Antibody Fv design against the hydrogenase assembly chaperone HypC/HupF from Thermoprotei

Target sequence: MGVPGRVVKILEEGLALVDFGGIQREVDVSFIPDVKPGDYVVVHAGVAVSRLDPQAAEEALQAWRRLLDEMDRLIEERLSEVESSARS

Starting Fv, with its heavy (HC) and light (LC) chains each numbered sequentially: VH: QVQLVESGGGVVQPGRSLRLSCAASGFTIKKILMHWVRQAPGKGLEWVAIINVHGDRKYYADSVKGRFTISRDNSKNTLHLQMNSLRAEDTAIYYCARNRGEDDDDDKPRESEVWGQGTTVTVSS VL: QSVLTQPPSVSEAPRQRVTISCSGSSSSADWGDVNWYQQFPGKAPKLLIYYDNERASGVSDRFSGSKSGTSASLAISGLQSEDEAYYYCAAVDMSQLIYVFGGGTKLTVL

This is the structural model for those sequences.
Amino acid sequence: MGVPGRVVKILEEGLALVDFGGIQREVDVSFIPDVKPGDYVVVHAGVAVSRLDPQAAEEALQAWRRLLDEMDRLIEERLSEVESSARS
Amino acid sequence: QVQLVESGGGVVQPGRSLRLSCAASGFTIKKILMHWVRQAPGKGLEWVAIINVHGDRKYYADSVKGRFTISRDNSKNTLHLQMNSLRAEDTAIYYCARNRGEDDDDDKPRESEVWGQGTTVTVSS
Amino acid sequence: QSVLTQPPSVSEAPRQRVTISCSGSSSSADWGDVNWYQQFPGKAPKLLIYYDNERASGVSDRFSGSKSGTSASLAISGLQSEDEAYYYCAAVDMSQLIYVFGGGTKLTVL
């Protein structure tokens, strides 16, 4: 399962800066040799493997953002539980 | 004008090693993704490996992982494939290829891949 | 199992249209964009189609690519004897991050 992102700029052939809903990372684009700034891509293990339709990409990025926010909430709940137990 | 020429093929016994070379002329490889692709006699194409422009990211087909190493020497404008622990199923014509891209050297637009004519590797006892 | 399946051969009369299929062993979500290559005997392959449906420079508009769900197709219209060749699809296996060629299809023009 890949993570959607938007290409911000091409750093060199095979390497792009990709925005994942506000977080930018360098992504290997070696397998999609014609990617351009503004293109949306699916990223798996730091490697972009295909382009996405812009409409579908925006929906996927929103869904991904909600998943990350829920994961952060759950992690904070676990840490709070651990801290309470350690005090006892 | 633009050309890739493979060399280093030959006949070897199983378990031995070979090193293939690919010399580029008419362009410099230092900003270009490079590939190796092979084709066994009477069979289809099989991708072997890709290397990024700096040589620090490399990807291999499962059939060659751990045995083959792709590398580049940008100063000599050459691509290499070190093939260790060779097996009969590695018998093939080996092609090097330049990855396609929208931008080429500043002098010329490029959208097509460039392939060499291949070098033959035969692994037999 | 990183396999792209193509029919071993297809044939059709001159001036007709033929399609060559390419399907992965898993859903289309596991495969990247599809490329198509043409290869004549004794020659290196030539890229025809990239990004599923975009023609490479200098390729006749008689060649077209498409992708729907889990399969991709290369179509050749107005068949000519010089189209007789092997045709390969290729794509990235997204789960393994490897590039995979299909088994190839021999096109015979009757």
């Amino acid at each position: 399962m890949g993570v959607p992102g938007r290409v911000v700029k091409i750093l060199e052939e095979g390497l792009a800066l990709v925005d994942f809903g506000g977080i930018q990372r360098e992504v290997d684009v070696s397998f999609i040799p014609d990617v351009k700034p503004g293109d949306y891509v699916v990223v798996h293990a730091g490697v972009a493997v295909s382009r996405l339709d812009p409409q579908a990409a925006e929906e996927a990025l929103q869904a991904w953002r909600r998943l990350l926010d829920e994961m952060d909430r759950l992690i904070e709940e676990r840490l709070s539980e651990v801290e309470s137990s350690a005090r006892s | 004008q633009v050309q890739l020429v493979e060399s280093g093929g030959g006949v070897v016994q199983p378990g031995r090693s070979l090193r293939l070379s690919c010399a580029a002329s008419g362009f410099t490889i230092k900003k270009i993704l490079m590939h190796w692709v092979r084709q066994a006699p009477g069979k289809g194409l099989e991708w072997v490996a890709i290397i990024n422009v700096h040589g620090d990211r490399k990807y291999y087909a499962d059939s060659v992982k751990g045995r083959f190493t792709i590398s580049r020497d940008n100063s000599k404008n050459t691509l290499h494939l070190q093939m260790n622990s060779l097996r009969a199923e590695d018998t093939a014509i080996y092609y090097c290829a330049r990855n396609r891209g929208e931008d080429d050297d500043d002098d010329k637009p490029r959208e097509s891949e460039v392939w060499g004519q291949g070098t033959t590797v035969t692994v037999s006892s | 199992q990183s396999v792209l399946t193509q029919p071993p051969s297809v044939s059709e009369a001159p001036r007709q249209r033929v399609t060559i299929s390419c399907s992965g062993s898993s859903s289309s979500a596991d495969w990247g964009d599809v490329n198509w290559y043409q290869q004549f005997p004794g020659k290196a392959p030539k890229l025809l189609i990239y990004y599923d449906n975009e023609r490479a420079s200098g390729v006749s508009d008689r060649f077209s690519g498409s992708k729907s769900g889990t399969s991709a197709s290369l179509a050749i219209s107005g068949l000519q004897s010089e189209d007789e060749a092997y045709y390969y699809c290729a794509a990235v296996d997204m789960s393994q991050l490897i590039y995979v060629f299909g088994g190839g299809t021999k096109l015979t023009v009757l």

All structures and binding effects described here, however believable, were computed and not measured.

1. LC E54S/S95D/Y99L left predicted binding essentially unchanged. In CDR-L2, LC Glu54 had formed a salt bridge with target Arg51, which serine only grazed. In CDR-L3, LC Asp95 gained a faint contact with target His44, while LC Leu99 lost the tyrosine's faint contact with target Phe31. The salt bridge seemed dispensable, although the other replacements could have masked its loss. The starting sequence remained the working design.

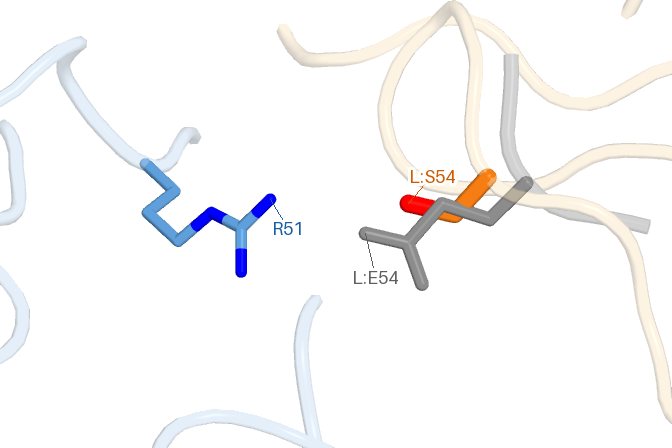
LC E54S beside target Arg51, with the old side chain in gray, the new one in orange and the target in blue. Only one of the repeated predictions is pictured each time, with dashes for its possible hydrogen bonds; only those that persist from model to model count as bonds in the text.

2. With LC G32S, predicted binding was reduced. LC Gly32, in CDR-L1, had lain just within reach of target Val49 and Ser50, and the variant could not be placed reliably on the target. Glycine takes little room and allows unusual backbone angles, so even serine may have crowded the site or distorted the loop. Glycine stayed.

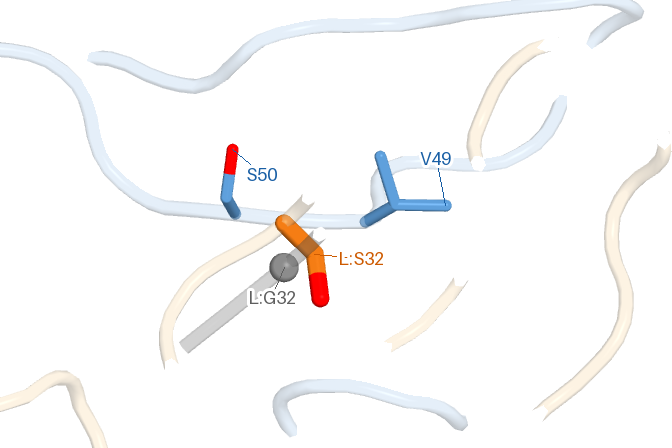
LC G32S with target Val49 and Ser50.

3. HC Y59H scored about level with the working design and was not kept. HC Tyr59, in CDR-H2, had hydrogen-bonded to target Asp28 and packed against both Asp28 and Phe31. Histidine preserved the bond and the Phe31 contact, suggesting that a smaller ring able to donate a hydrogen bond could do much the same job.

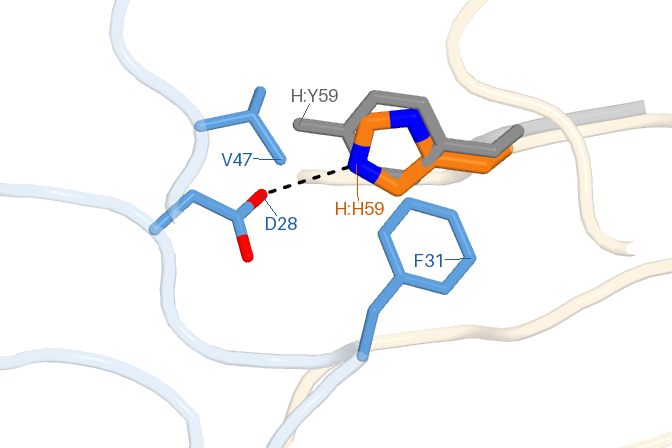
HC Y59H with target Asp28, Phe31 and Val47.

4. The HC H54G variant was expected to be a weaker binder and was dropped. HC His54, in CDR-H2, had rested against target Glu12 and hydrogen-bonded to it. Glycine has no side chain for either task, which probably explained why no dependable binding arrangement emerged.

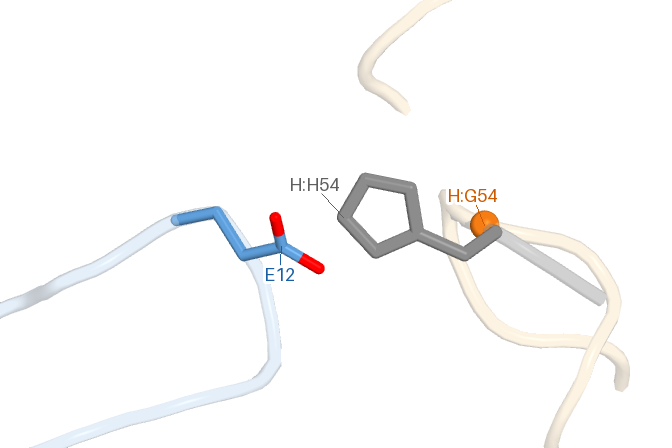
HC H54G with target Glu12.

5. HC R100K with LC G32F/Y99E was inferior by the score and was discarded. HC Arg100, in CDR-H3, had packed against target Asp34 and formed a salt bridge with it; lysine retained the charge but not the flat guanidinium group. LC Phe32 added bulk beside target Val49 and Ser50, and LC Glu99 put an acid near target Phe31. The complex was too uncertain to read new contacts, and any of the three could have been responsible.

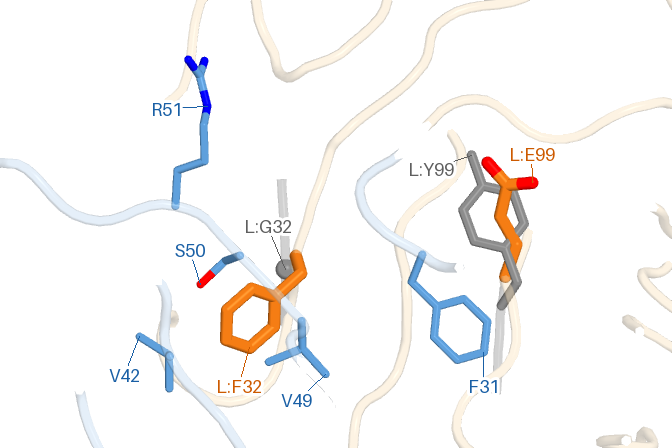
LC G32F and Y99E laid onto the earlier design's pose, with target Phe31, Val42, Val49, Ser50 and Arg51.

6. LC I98S improved predicted binding and entered the working design. LC Ile98, in CDR-L3, had made no lasting contact with the target, and serine merely brushed target Phe31. So little contact did not explain the gain. An indirect effect on the shape of the loop was one possibility.

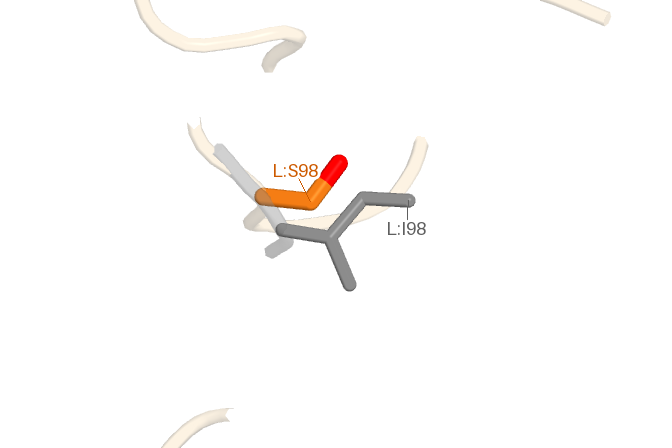
LC I98S, with no target residue near enough to be drawn.

7. For HC I50L/V53F/E102D, predicted binding was reduced, and the set was rejected. In CDR-H2, HC Ile50 had packed against target Ser30 and Phe31, and HC Val53 against target Glu12. HC Glu102, in CDR-H3, had only skimmed target Glu13. The variant had no trustworthy placement. Altered branching at HC 50 or a large ring at HC 53 might have spoiled the fit, but neither was separated from the shortened acid at HC 102.

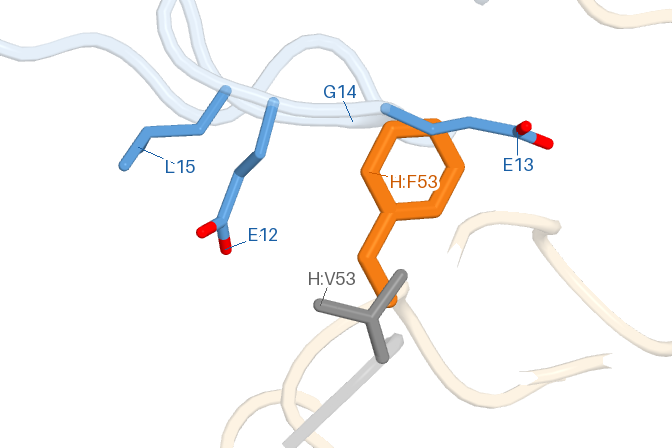
HC V53F laid onto the earlier design's pose, with target Glu12, Glu13, Gly14 and Leu15.

8. LC D33N was expected to be a stronger binder and was carried forward. LC Asp33, in CDR-L1, had hydrogen-bonded to target Ser50 and to the backbone of target Arg51. Asparagine kept the backbone bond and packed against Ser50 instead. An amide has nearly the shape of a carboxylate but costs less to remove from water, so shedding the charge may have suited this spot.

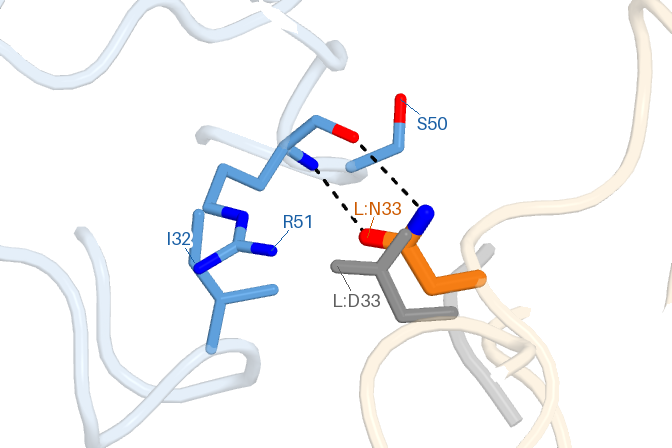
LC D33N with target Ile32, Ser50 and Arg51.

9. After HC S112G, predicted binding was about the same. Neither serine nor glycine at this CDR-H3 position made a persistent contact with the target. A salt bridge appeared elsewhere in the loop, between HC Glu102 and target Lys36, without evident benefit. Serine was retained.

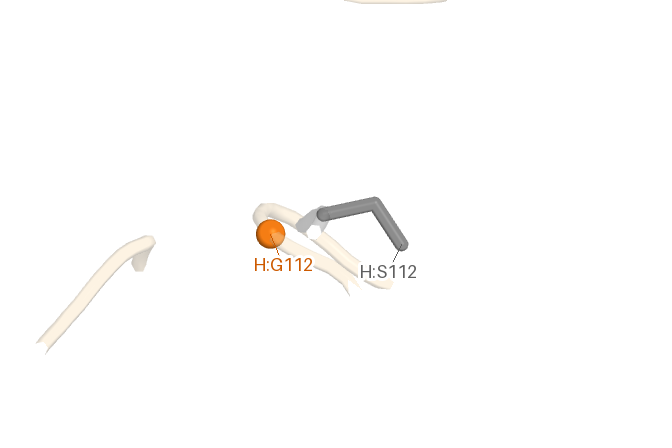
HC S112G, with no target residue near enough to be drawn.

10. LC Y99D greatly reduced predicted binding and was set aside. Both side chains only grazed target Phe31, and LC Met94 even gained packing against target Val42, so the contacts did not account for the loss. A charge may have been costly near this hydrophobic patch, or tyrosine may have supported CDR-L3. Either reading fitted the earlier combinations, in which leucine accompanied no change and glutamate a decline.

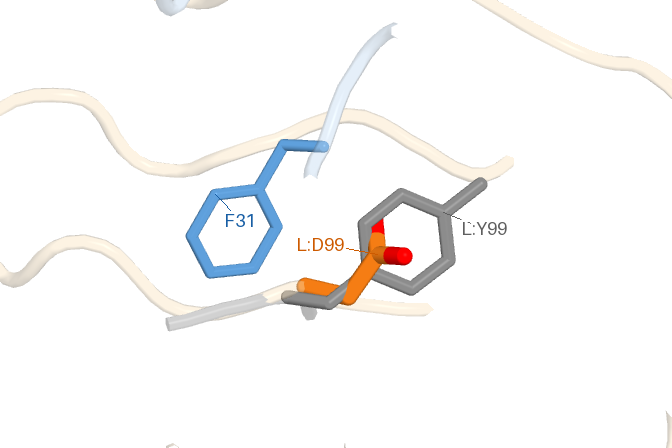
LC Y99D with target Phe31.

11. HC I50T with LC Y50K/V92T gave what was expected to be a weaker binder, and none was adopted. The framework replacement LC Lys50 turned a marginal contact with target Asp34 into a salt bridge, but HC Arg100 lost its own bridge to that residue. HC Thr50 packed against target Phe31 instead of Ser30, while LC Thr92, in CDR-L3, kept target Val49 but lost Phe31. HC Leu33 also lost a backbone hydrogen bond to target Glu13. Competition for Asp34 and added polarity around Phe31 were both plausible causes.

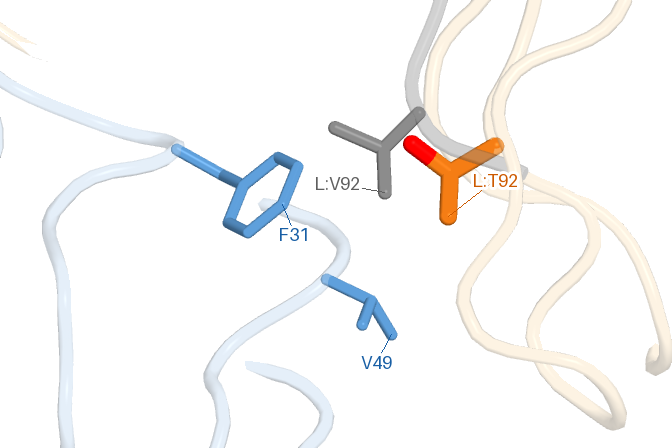
LC V92T with target Phe31 and Val49.

12. HC K31T made no real difference to predicted binding, so lysine stayed. Both residues at this CDR-H1 position had only a glancing contact with target Glu13, suggesting that the charge contributed little. Meanwhile HC Arg110, in CDR-H3, switched its salt bridge from target Glu13 to Asp34.

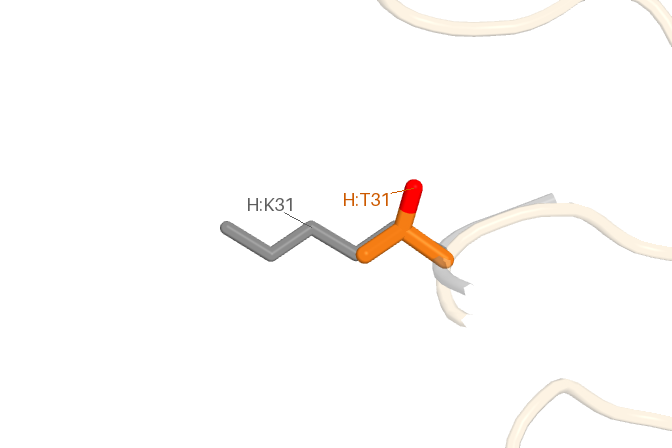
HC K31T, with no target residue near enough to be drawn.

13. HC Y59E with LC G32F/Y51N was far inferior by the score and was abandoned. LC Tyr51, in CDR-L2, had packed against target Ile32, Asp34 and Arg51 and hydrogen-bonded to the backbone of target Val35, a reach that asparagine could hardly match. HC Glu59 put an acid where tyrosine had bonded to target Asp28, and LC Phe32 again displaced glycine. No credible complex was obtained, and the individual effects remained unknown.

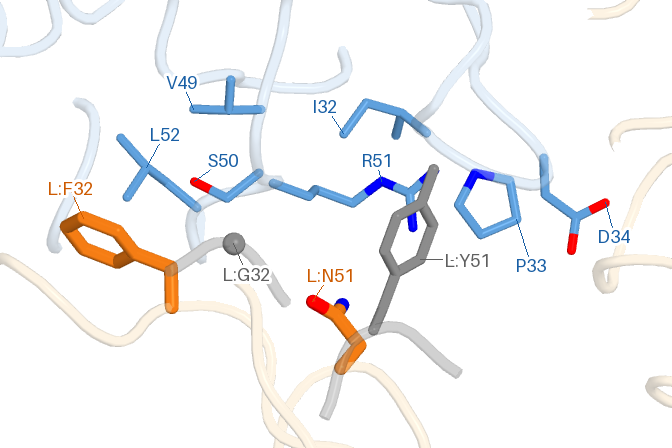
LC Y51N and G32F with target Ile32, Pro33, Asp34, Val49, Ser50, Arg51 and Leu52.

14. HC I29F with LC N53Y/D93E was superior by the score and became the working design. In CDR-L2, LC Tyr53 hydrogen-bonded to target Arg51, whereas asparagine had made no stable contact. HC 29 in CDR-H1 and LC 93 in CDR-L3 held no such contact before or after. Elsewhere, HC Arg57 and Asn99 gained hydrogen bonds to the backbones of target Gly14 and Ser30, respectively, and HC Arg100 packed against target Pro33. HC Leu33 lost its backbone bond to target Glu13, and HC Val53 its packing with target Glu12. The tyrosine offered the most direct explanation, but it was never tested alone.

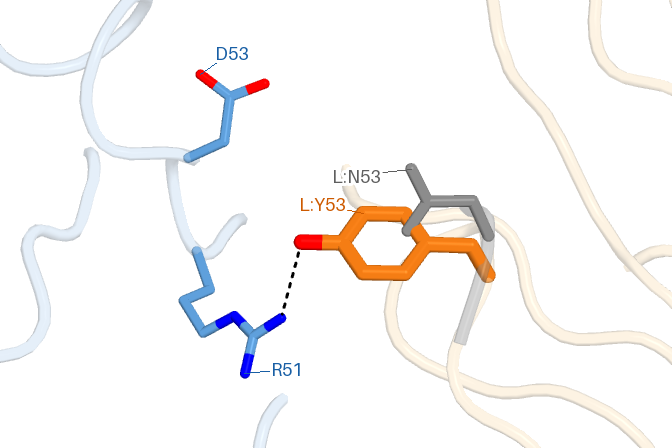
LC N53Y with target Arg51 and Asp53.

15. Predicted binding was sharply reduced by HC L33F with LC Y50R/L97M, and the working design stood. HC Leu33, in CDR-H1, had packed against target Glu13, Gly14 and Ser30; phenylalanine lay against Ser30, Phe31 and Pro33 instead. LC Arg50 formed a salt bridge with target Asp34, and LC Met97, in CDR-L3, added target Val49 to leucine's contacts with His44 and Val47. However, HC Trp47 lost its packing against target Phe31, and the backbone bonds newly made by HC Arg57 and Asn99 disappeared. Together, the replacements seemed to have unseated the heavy chain.

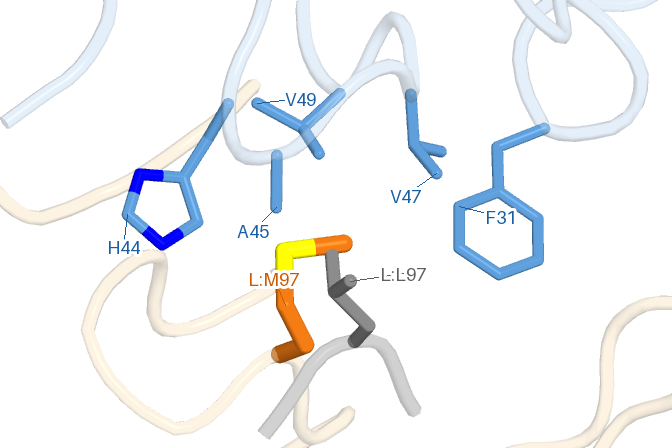
LC L97M with target Phe31, His44, Ala45, Val47 and Val49.

16. With HC E102R, predicted binding was practically unchanged, and glutamate was kept. HC Glu102 had made a backbone hydrogen bond to target Glu13 despite their like charges. Arginine kept that bond, added a salt bridge with Glu13, packed against target Ile10 and Asp34, and bonded to the backbone of target Val35. Why this brought no gain was unclear; the cost of ordering and desolvating a long side chain may have offset it.

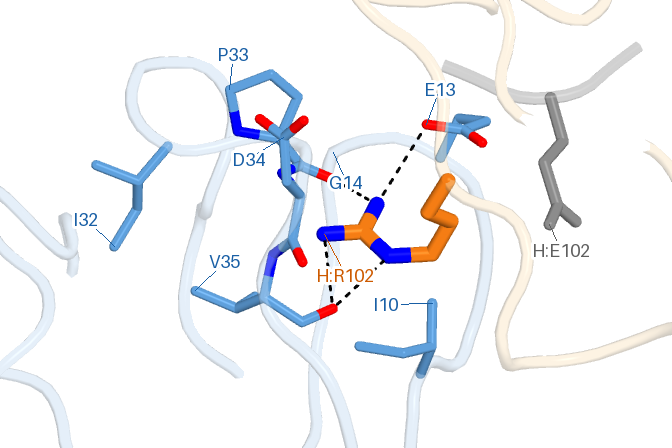
HC E102R, with the old binder laid onto the new pose, beside target Ile10, Glu13, Gly14, Ile32, Pro33, Asp34 and Val35.

The best design came from variant 14 and carried HC I29F and LC D33N/N53Y/D93E/I98S. It was expected to be a much stronger binder than the starting Fv, although confidence in its modelled interface was only moderate.

Final sequence: VH: QVQLVESGGGVVQPGRSLRLSCAASGFTFKKILMHWVRQAPGKGLEWVAIINVHGDRKYYADSVKGRFTISRDNSKNTLHLQMNSLRAEDTAIYYCARNRGEDDDDDKPRESEVWGQGTTVTVSS VL: QSVLTQPPSVSEAPRQRVTISCSGSSSSADWGNVNWYQQFPGKAPKLLIYYDYERASGVSDRFSGSKSGTSASLAISGLQSEDEAYYYCAAVEMSQLSYVFGGGTKLTVL

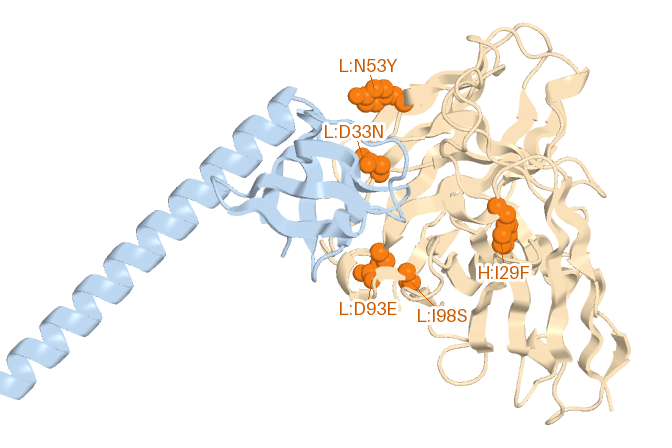
The whole final complex, with the target in pale blue, the binder in pale orange and side chains that differ from the start as orange spheres.

The predictions favored hydrogen-bond donors and positive charges facing the target's acids: HC His54 at Glu12, HC Arg57 and Tyr59 (or histidine) at Asp28, HC Arg100 at Asp34, and HC Arg110 at Glu13 and Asp34. The target's hydrophobic patch was covered by nonpolar side chains, with HC Trp47 and Ile50 at Phe31, and LC Val92, Met94 and Leu97 spread across Phe31, His44, Val47 and Val49. Around target Ser50 and Arg51, neutral polar residues were favored, namely LC Asn33 and, less certainly, LC Tyr53. LC Tyr51 bonded to the backbone of target Ile32, Asp34 and Val35. Away from the main contacts, serine was preferred to isoleucine at LC 98.

The predictions argued against replacing LC Gly32, removing the side chain of HC His54, or putting an acid at LC 99. More tentatively, since these came only in combinations, they disfavored bulkier residues at HC 33 and 53, replacement of HC Ile50, an acid at HC 59, a shorter residue at LC 51 and a positive charge at LC 50. An extra salt bridge was no guarantee of better predicted binding to this target.